# Editing a nanobody against a YbjN domain-containing protein

The nanobody covered a mixed surface on its target, a YbjN domain-containing protein from Actinomycetota: a hydrophobic patch formed by a strand and a helix, bordered by charged loops.

Target sequence: MREVLETRIDAWLEDPESDVEYAEELEGRWAVRMKQETRDATTVWFAPGTRSLSYEAYVLPVPEGSTSVYEQALIRNSRSWRAFFALDGEGGLVLRGRLAASQVNHEELDRVLGEIYDMVEVAFRSLVHAAFSSREKSV

Starting binder sequence: EVQLVESGGGQVETGGSLRLSCQASGSTSSVQAYAWFRQRPGKEREFVATIIVRDDVITYGSSVKGRFTISRDNAKSTVYLQMNSLKPEDTAVYYCYALTRRAESWGQGTQVTVSS

In silico complex, binder last:
């Protein structure tokens, strides 16, 4: 599993058509930074475990009581296949998921990265507006 | 808590430039995102730009992308908005915004007026 991940990350970095611009391994985890259109970039962290590959991308911080943000995230999760919005317990909204070790191949890794890319592209501006739209909370 | 004070607003001609500054003070280490918003005459407050502190990811509103640049200087606890190629439609009160885990803070705003 780890060798498949490493090989695919290297291929993303070498491919001029790829949105991946940077990658770094830190303590058995890989940060993969890809450029986007709706914002500068998204960093996806890949963490290989014994039985699965976990991945997570930070999306934005969320003010307390942002029910509109939660609703949008839940609605969008209903159409996702590999990456789902979640709260990280520290006030952040993330995209998160896992692949079983037996499912890790470079086609599936491409699909994970692509789904995270697309979910951010489609949702991010609306989530920003929802997160920042309440005037009642500033008083 | 975080307090925000904007400066750098004023009057400028179409095609000109201005640089807004936002000085943050207080619990600035708790800030997760800084942003600029604006309120044009007779309009609702609208998003201009944001920078997420965790990964320095920047986002612009579609009407300002390519013309405005958000940046920050951590040592000075200051957030900037460089506004180039200004249009009369950019006339607004510009607000600095800071988001922490538990709260949001707004500055009092600075007026930008773009004359034809």
């Amino acid at each position: 599993m780890r060798e498949v991940l490493e090989t695919r990350i290297d291929a993303w970095l070498e491919d001029p058509e790829s949105d991946v611009e940077y990658a770094e391994e830190l303590e058995g985890r890989w940060a993969v930074r890809m450029k986007q259109e709706t914002r500068d970039a998204t960093t996806v962290w890949f963490a290989p475990g014994t039985r699965s590959l976990s991945y997570e991308a930070y999306v934005l911080p969320v003010p307390e009581g942002s029910t509109s943000v939660y609703e949008q995230a839940l609605i969008r999760n209903s159409r996702s296949w590999r990456a789902f919005f979640a709260l990280d317990g520290e006030g952040g909204l993330v995209l998160r998921g896992r692949l079983a070790a037996s499912q890790v191949n470079h086609e599936e890794l491409d699909r994970v990265l692509g789904e995270i890319y697309d979910m951010v592209e489609v949702a991010f501006r609306s989530l920003v507006h929802a997160a920042f739209s309440s005037r009642e909370k500033s008083v | 808590e975080v307090q925000l004070v904007e400066s750098g607003g004023g009057q400028v001609e179409t095609g000109g430039s201005l640089r807004l500054s936002c000085q943050a003070s207080g619990s600035t280490s708790s800030v997760q995102a800084y942003a600029w918003f604006r309120q044009r005459p007779g309009k609702e407050r609208e998003f201009v730009a944001t920078i997420i502190v965790r990964d320095d990811v920047i986002t612009y509103g579609s009407s300002v992308k390519g013309r405005f640049t958000i940046s920050r200087d951590n040592a000075k606890s200051t957030v900037y908005l460089q506004m180039n190629s200004l249009k009369p439609e950019d006339t607004a009160v510009y607000y600095c915004y800071a988001l922490t885990r538990r709260a949001e803070s707004w500055g009092q705003g600075t007026q930008v007026t773009v004359s034809s």

All structures and binding effects described here came from computation rather than measurement. Numbering is sequential along each chain, not by an antibody scheme, and residues belong to the binder unless labelled as the target's.

In the starting model, framework residues F37 and F47 met the target helix at F132 and V128, respectively. CDR2 lay against target Y58, L60 and P61 and the loop carrying R39 and D40, while CDR1 and CDR3 both reached target P61 and E90. Each candidate was compared with its parent, the best design up to that point.

## V57D

V57 in CDR2 rested against target R39. Placed in the parent, V57D shifted predicted binding unfavorably. The candidate could not be positioned reliably. Although aspartate can pair with arginine, the site may have preferred a nonpolar contact, and target D40 could have repelled the new charge.

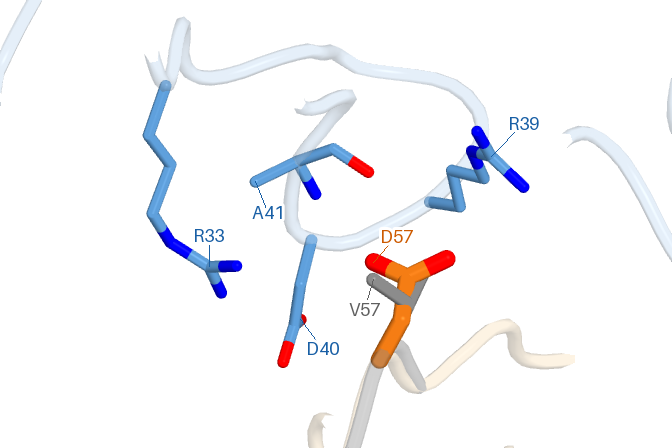
V57D laid onto the parent's pose, with the old side chain gray, the new one orange, and target R33, R39, D40 and A41 blue. Each close-up shows one of several predicted models, with close polar atoms joined by dashes; the description keeps to bonds found in a majority of the models.

## L99P

L99 in CDR3 contacted target P61 and P63. With L99P, the binder was predicted to bind about as well as before. Proline met target F132 instead, while R45 gained a salt bridge and W106 a contact with target E136. Gains may have offset losses, and the edit was not kept.

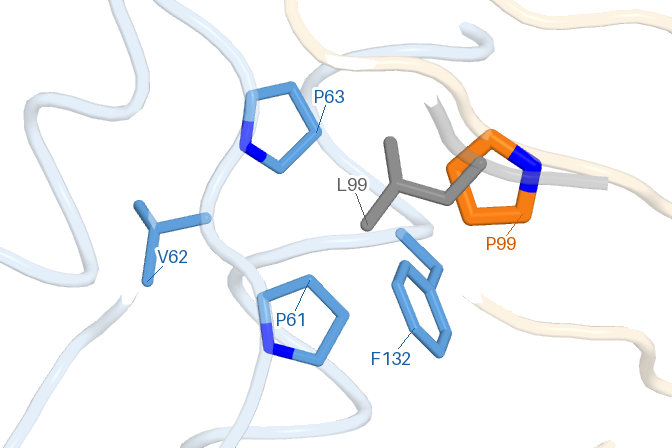
L99P with target P61, V62, P63 and F132.

## A33D

A33 in CDR1 only grazed target P61. The computed call on A33D was far worse. No dependable pose emerged, but burying a carboxylate beside a hydrophobic patch would plausibly strip away its water without supplying a partner.

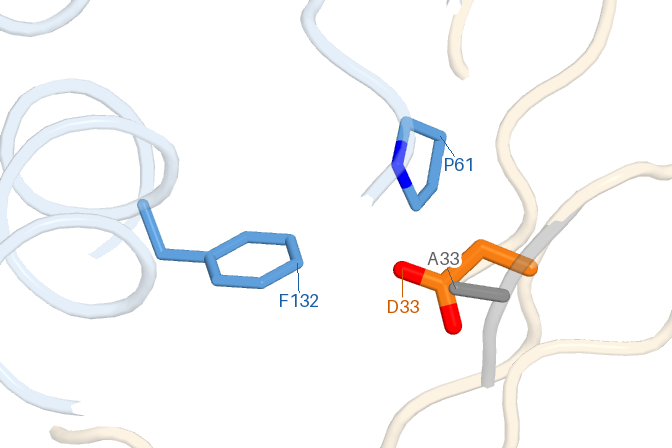
A33D with target P61 and F132.

## L99W

L99W replaced the leucine lying against target P61 and P63 with a large aromatic residue. The edit moved modelled binding in an unfavorable direction. The binding arrangement was uncertain; the indole may have been too bulky for the space beside the prolines.

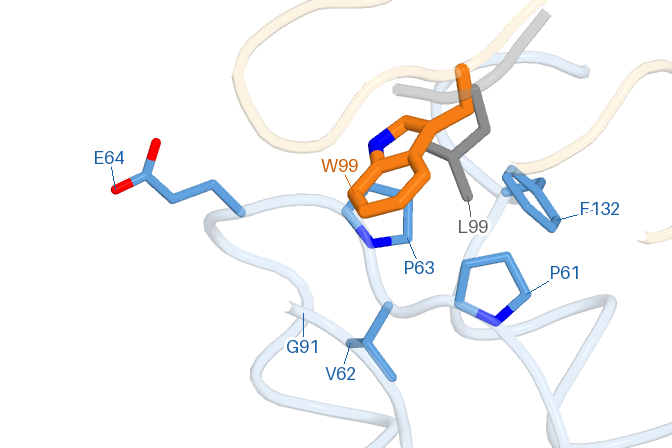
L99W with target P61, V62, P63, E64, G91 and F132.

## I52G+Y97L

I52 in CDR2 sat against target Y58, L60 and P61, and Y97 in CDR3 against target F132. Together, I52G+Y97L made the binder bind worse in the prediction. No trustworthy pose resulted. Glycine probably removed useful packing against the strand, although this candidate alone could not separate the edits.

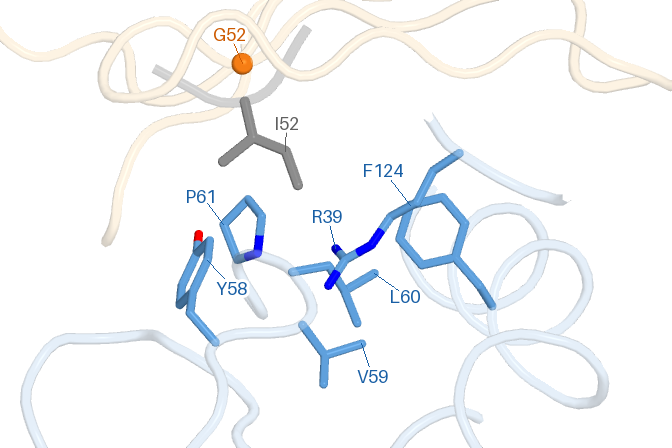
I52G with target R39, Y58, V59, L60, P61 and F124.

## A33T+R102N

A33 lightly touched target P61, as R102 in CDR3 did target E64. For A33T+R102N, the predicted call was worse. The new contacts could not be established. Crowding by the branched threonine or loss of positive charge near the glutamate could each have contributed.

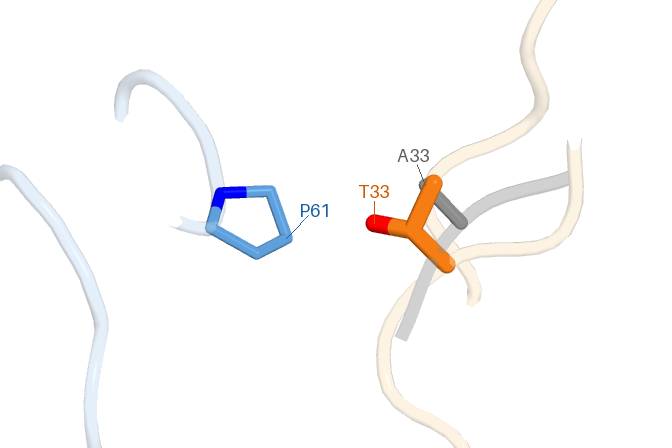
A33T with target P61.

## R54T+R101K

R54 in CDR2 contacted target Y58 and formed a salt bridge with target D88. R101 in CDR3 lay against target E90 and hydrogen-bonded to the target G89 backbone. R54T+R101K left predicted binding roughly where it was. T54 lost the bridge and only brushed target Y58, but K101 formed a salt bridge with target E90 and Y97 reached target R135. One charge pair may have compensated for the other; the parent was retained.

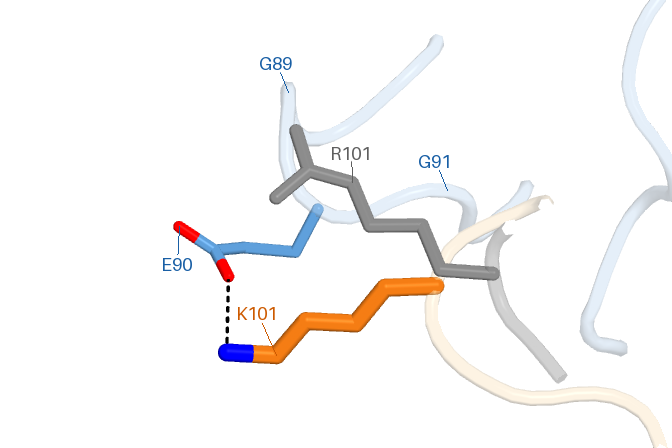
R101K with target G89, E90 and G91.

## L99R

L99R put a charged residue in place of the leucine contacting target P61 and P63. The binder was expected to bind worse as a result. Its placement was unresolved. As with tryptophan, the side chain may have been too large, and its charge was a poor match for proline rings.

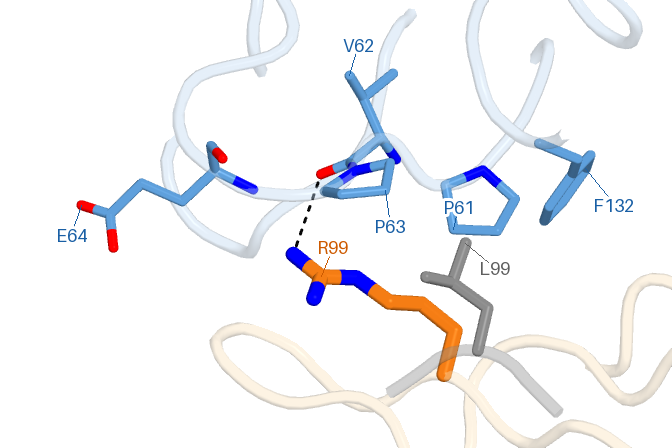
L99R with target P61, V62, P63, E64 and F132.

## R101M

R101M removed the arginine that engaged target G89 and E90. The computed call was no appreciable difference, and the edit was not carried forward. Methionine made no persistent contact, while L99 gained target V62 and E104 gained target P63. The arginine's interactions appeared replaceable in this parent.

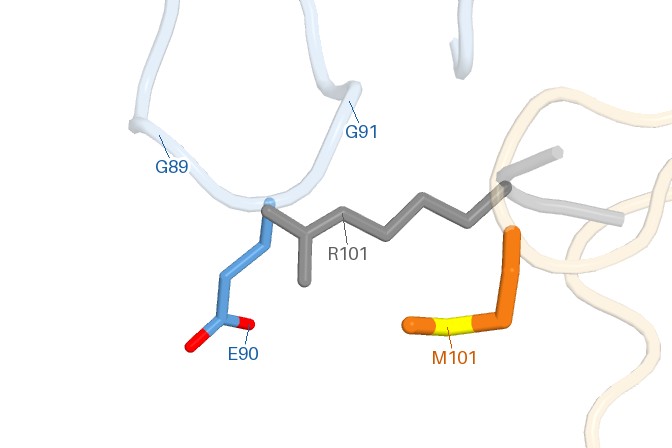
R101M with target G89, E90 and G91.

## Q32R

Q32 in CDR1 touched target P61 and hydrogen-bonded to the target E90 backbone. Q32R left modelled binding essentially unchanged and was not adopted. Arginine kept the proline contact and formed a salt bridge with target E90, which was perhaps worth no more than the hydrogen bond it replaced.

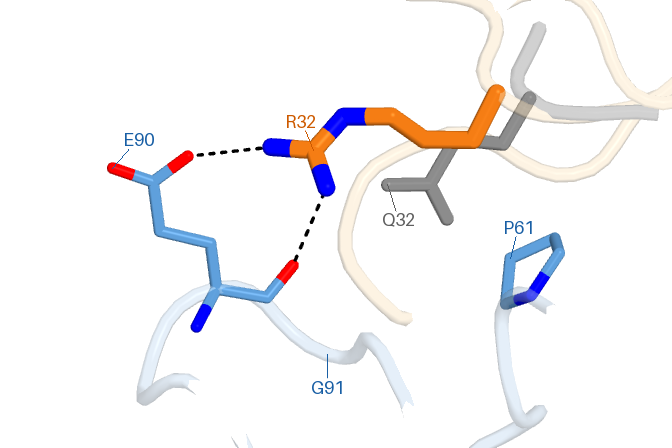
Q32R with target P61, E90 and G91.

## Y97L

Y97, which leaned on target F132, was next edited alone. Y97L made the binder bind better in the prediction, and this candidate became the parent. Leucine kept the contact with target F132, which A35 and L99 now also reached. R101 gained a backbone-to-backbone hydrogen bond with target E64, although L99 lost target P61.

The smaller side chain probably let the phenylalanine settle more closely into the binder. The result also implicated I52G in the earlier loss with I52G+Y97L.

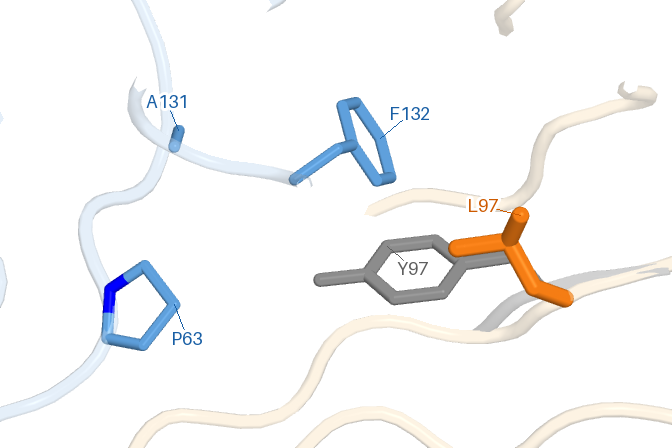
Y97L with target P63, A131 and F132.

## Q32K+Y34D

In CDR1, Q32 contacted target P61 and the target E90 backbone, whereas Y34 had no consistent target partner. The predicted call on Q32K+Y34D was far better, and both edits were carried forward. K32 kept only the proline contact, D34 skimmed target F132, and L99 regained target P61.

These modest changes did not explain so large a gain. Replacing the bulky tyrosine may have let neighboring loops rearrange, but neither edit was tested alone.

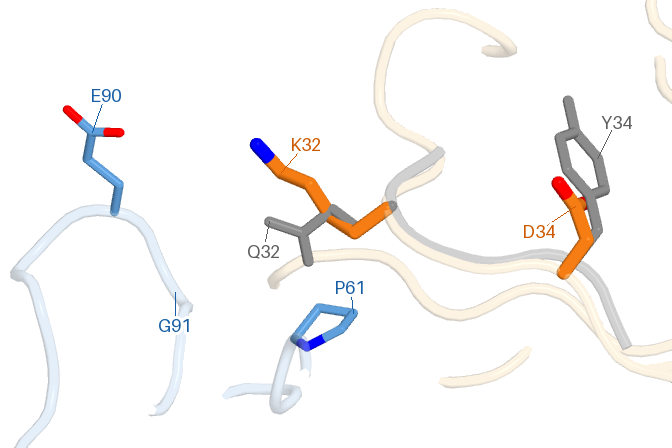
Q32K+Y34D with target P61, E90 and G91.

## D55M+L99I

D55 in CDR2 made marginal contact with target Y58, while L99 now lay among target P61, P63, A131 and F132. With D55M+L99I, the binder was predicted to bind far worse. No reliable complex was obtained. Isoleucine branches closer to the backbone and may have fitted poorly, but the edit at position 55 could equally have been responsible.

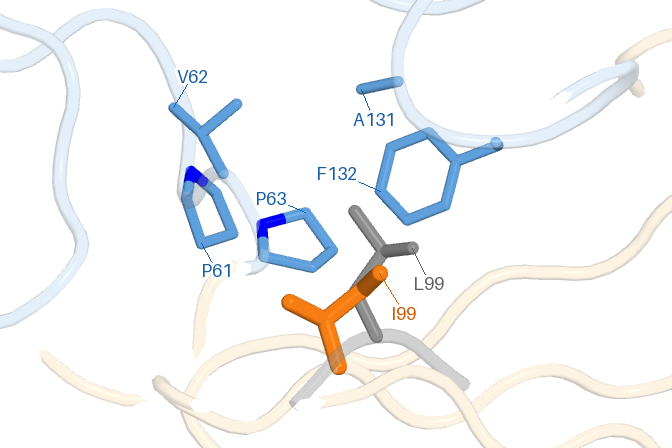
L99I with target P61, V62, P63, A131 and F132.

## D34Y+R101I

D34 scarcely reached target F132. R101 contacted target E64, E90 and G91, forming a salt bridge with E64 and hydrogen bonds to the target backbone at E64, G89 and E90. D34Y+R101I caused a large unfavorable shift in predicted binding.

Y34 again found no lasting partner, although T50 gained target F132. I101 preserved the packing and the backbone bond to target E64 but lost the other polar interactions. Both that loss and the returning tyrosine may have mattered.

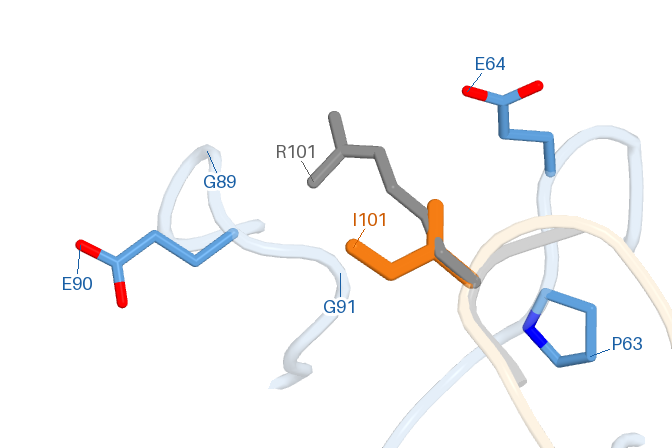
R101I with target P63, E64, G89, E90 and G91.

## V57I+R101Y

V57 touched target R39, and R101 spanned the target loops carrying E64 and E90. The computed call on V57I+R101Y was worse. I57 added a contact with target A41. Y101 kept target G91 and E64, including the backbone bond, but lost the salt bridge and the links to target G89 and E90.

Arginine may have become more valuable since the neutral R101M edit because it now reached target E64, though V57I could not be excluded as a cause.

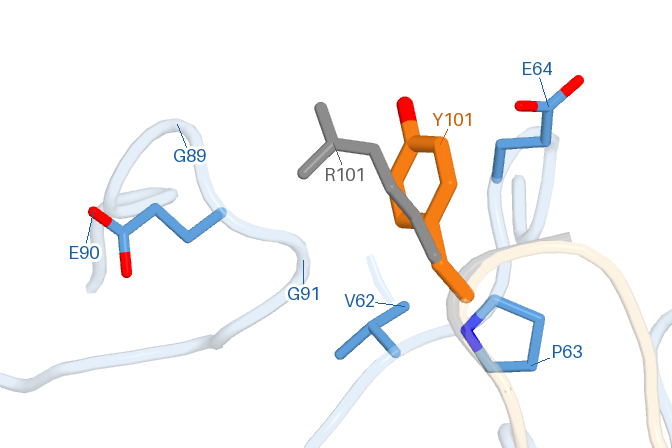
R101Y with target V62, P63, E64, G89, E90 and G91.

## A103G

A103 in CDR3 made only glancing contact with target P63. With A103G, the binder was predicted to bind far better, and the edit was kept. Glycine itself only brushed target P63, S134 and R135. However, the backbones of R102 and E104 gained hydrogen bonds to target R135, and A33 met target F132. Glycine's wider range of backbone angles probably allowed CDR3 to settle against the helix.

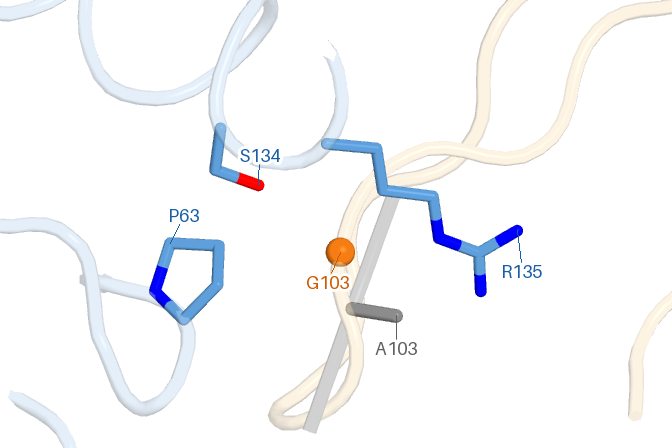
A103G with target P63, S134 and R135.

## Q32K+Y34D+Y97L+A103G

The best design overall combined these edits. It had a confidently modelled interface and was predicted to bind far better than the starting binder.

Final binder sequence: EVQLVESGGGQVETGGSLRLSCQASGSTSSVKADAWFRQRPGKEREFVATIIVRDDVITYGSSVKGRFTISRDNAKSTVYLQMNSLKPEDTAVYYCLALTRRGESWGQGTQVTVSS

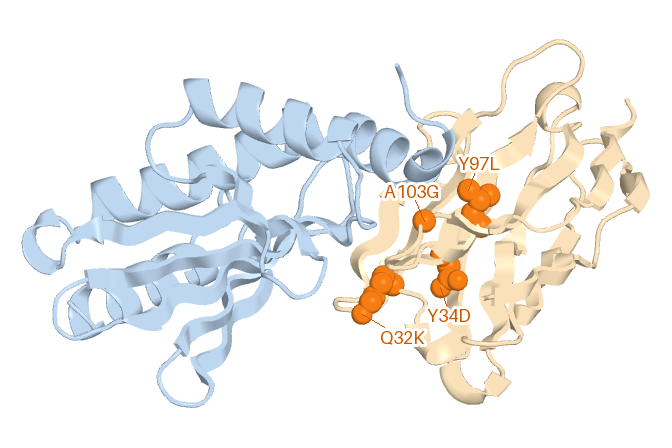
The whole final complex, with the target pale blue, the binder pale orange, and side chains that differ from the start as orange spheres.

The predictions favored a close hydrophobic enclosure of target F132, built from small A33 and A35, aromatic F37, and leucines at 97 and 99. F47 covered target V128, and nonpolar I52 covered target L60, P61 and F124. Around this core, V57 met target R39, and the backbones of I58 and Y60 bonded to target D40 and R125, respectively. Arginines at 54 and 101 paired with target D88 and E64, although neither was shown to be essential.

The predictions also favored K32 with D34 as a pair, and glycine at 103, which apparently helped its neighbors reach target R135. They disfavored aspartate at 33 or 57, tryptophan or arginine at 99 and, less directly, glycine at 52 or loss of R101 once it engaged target E64. An added salt bridge alone did not ensure better predicted binding, whereas every retained step brought more of the binder into contact with target F132.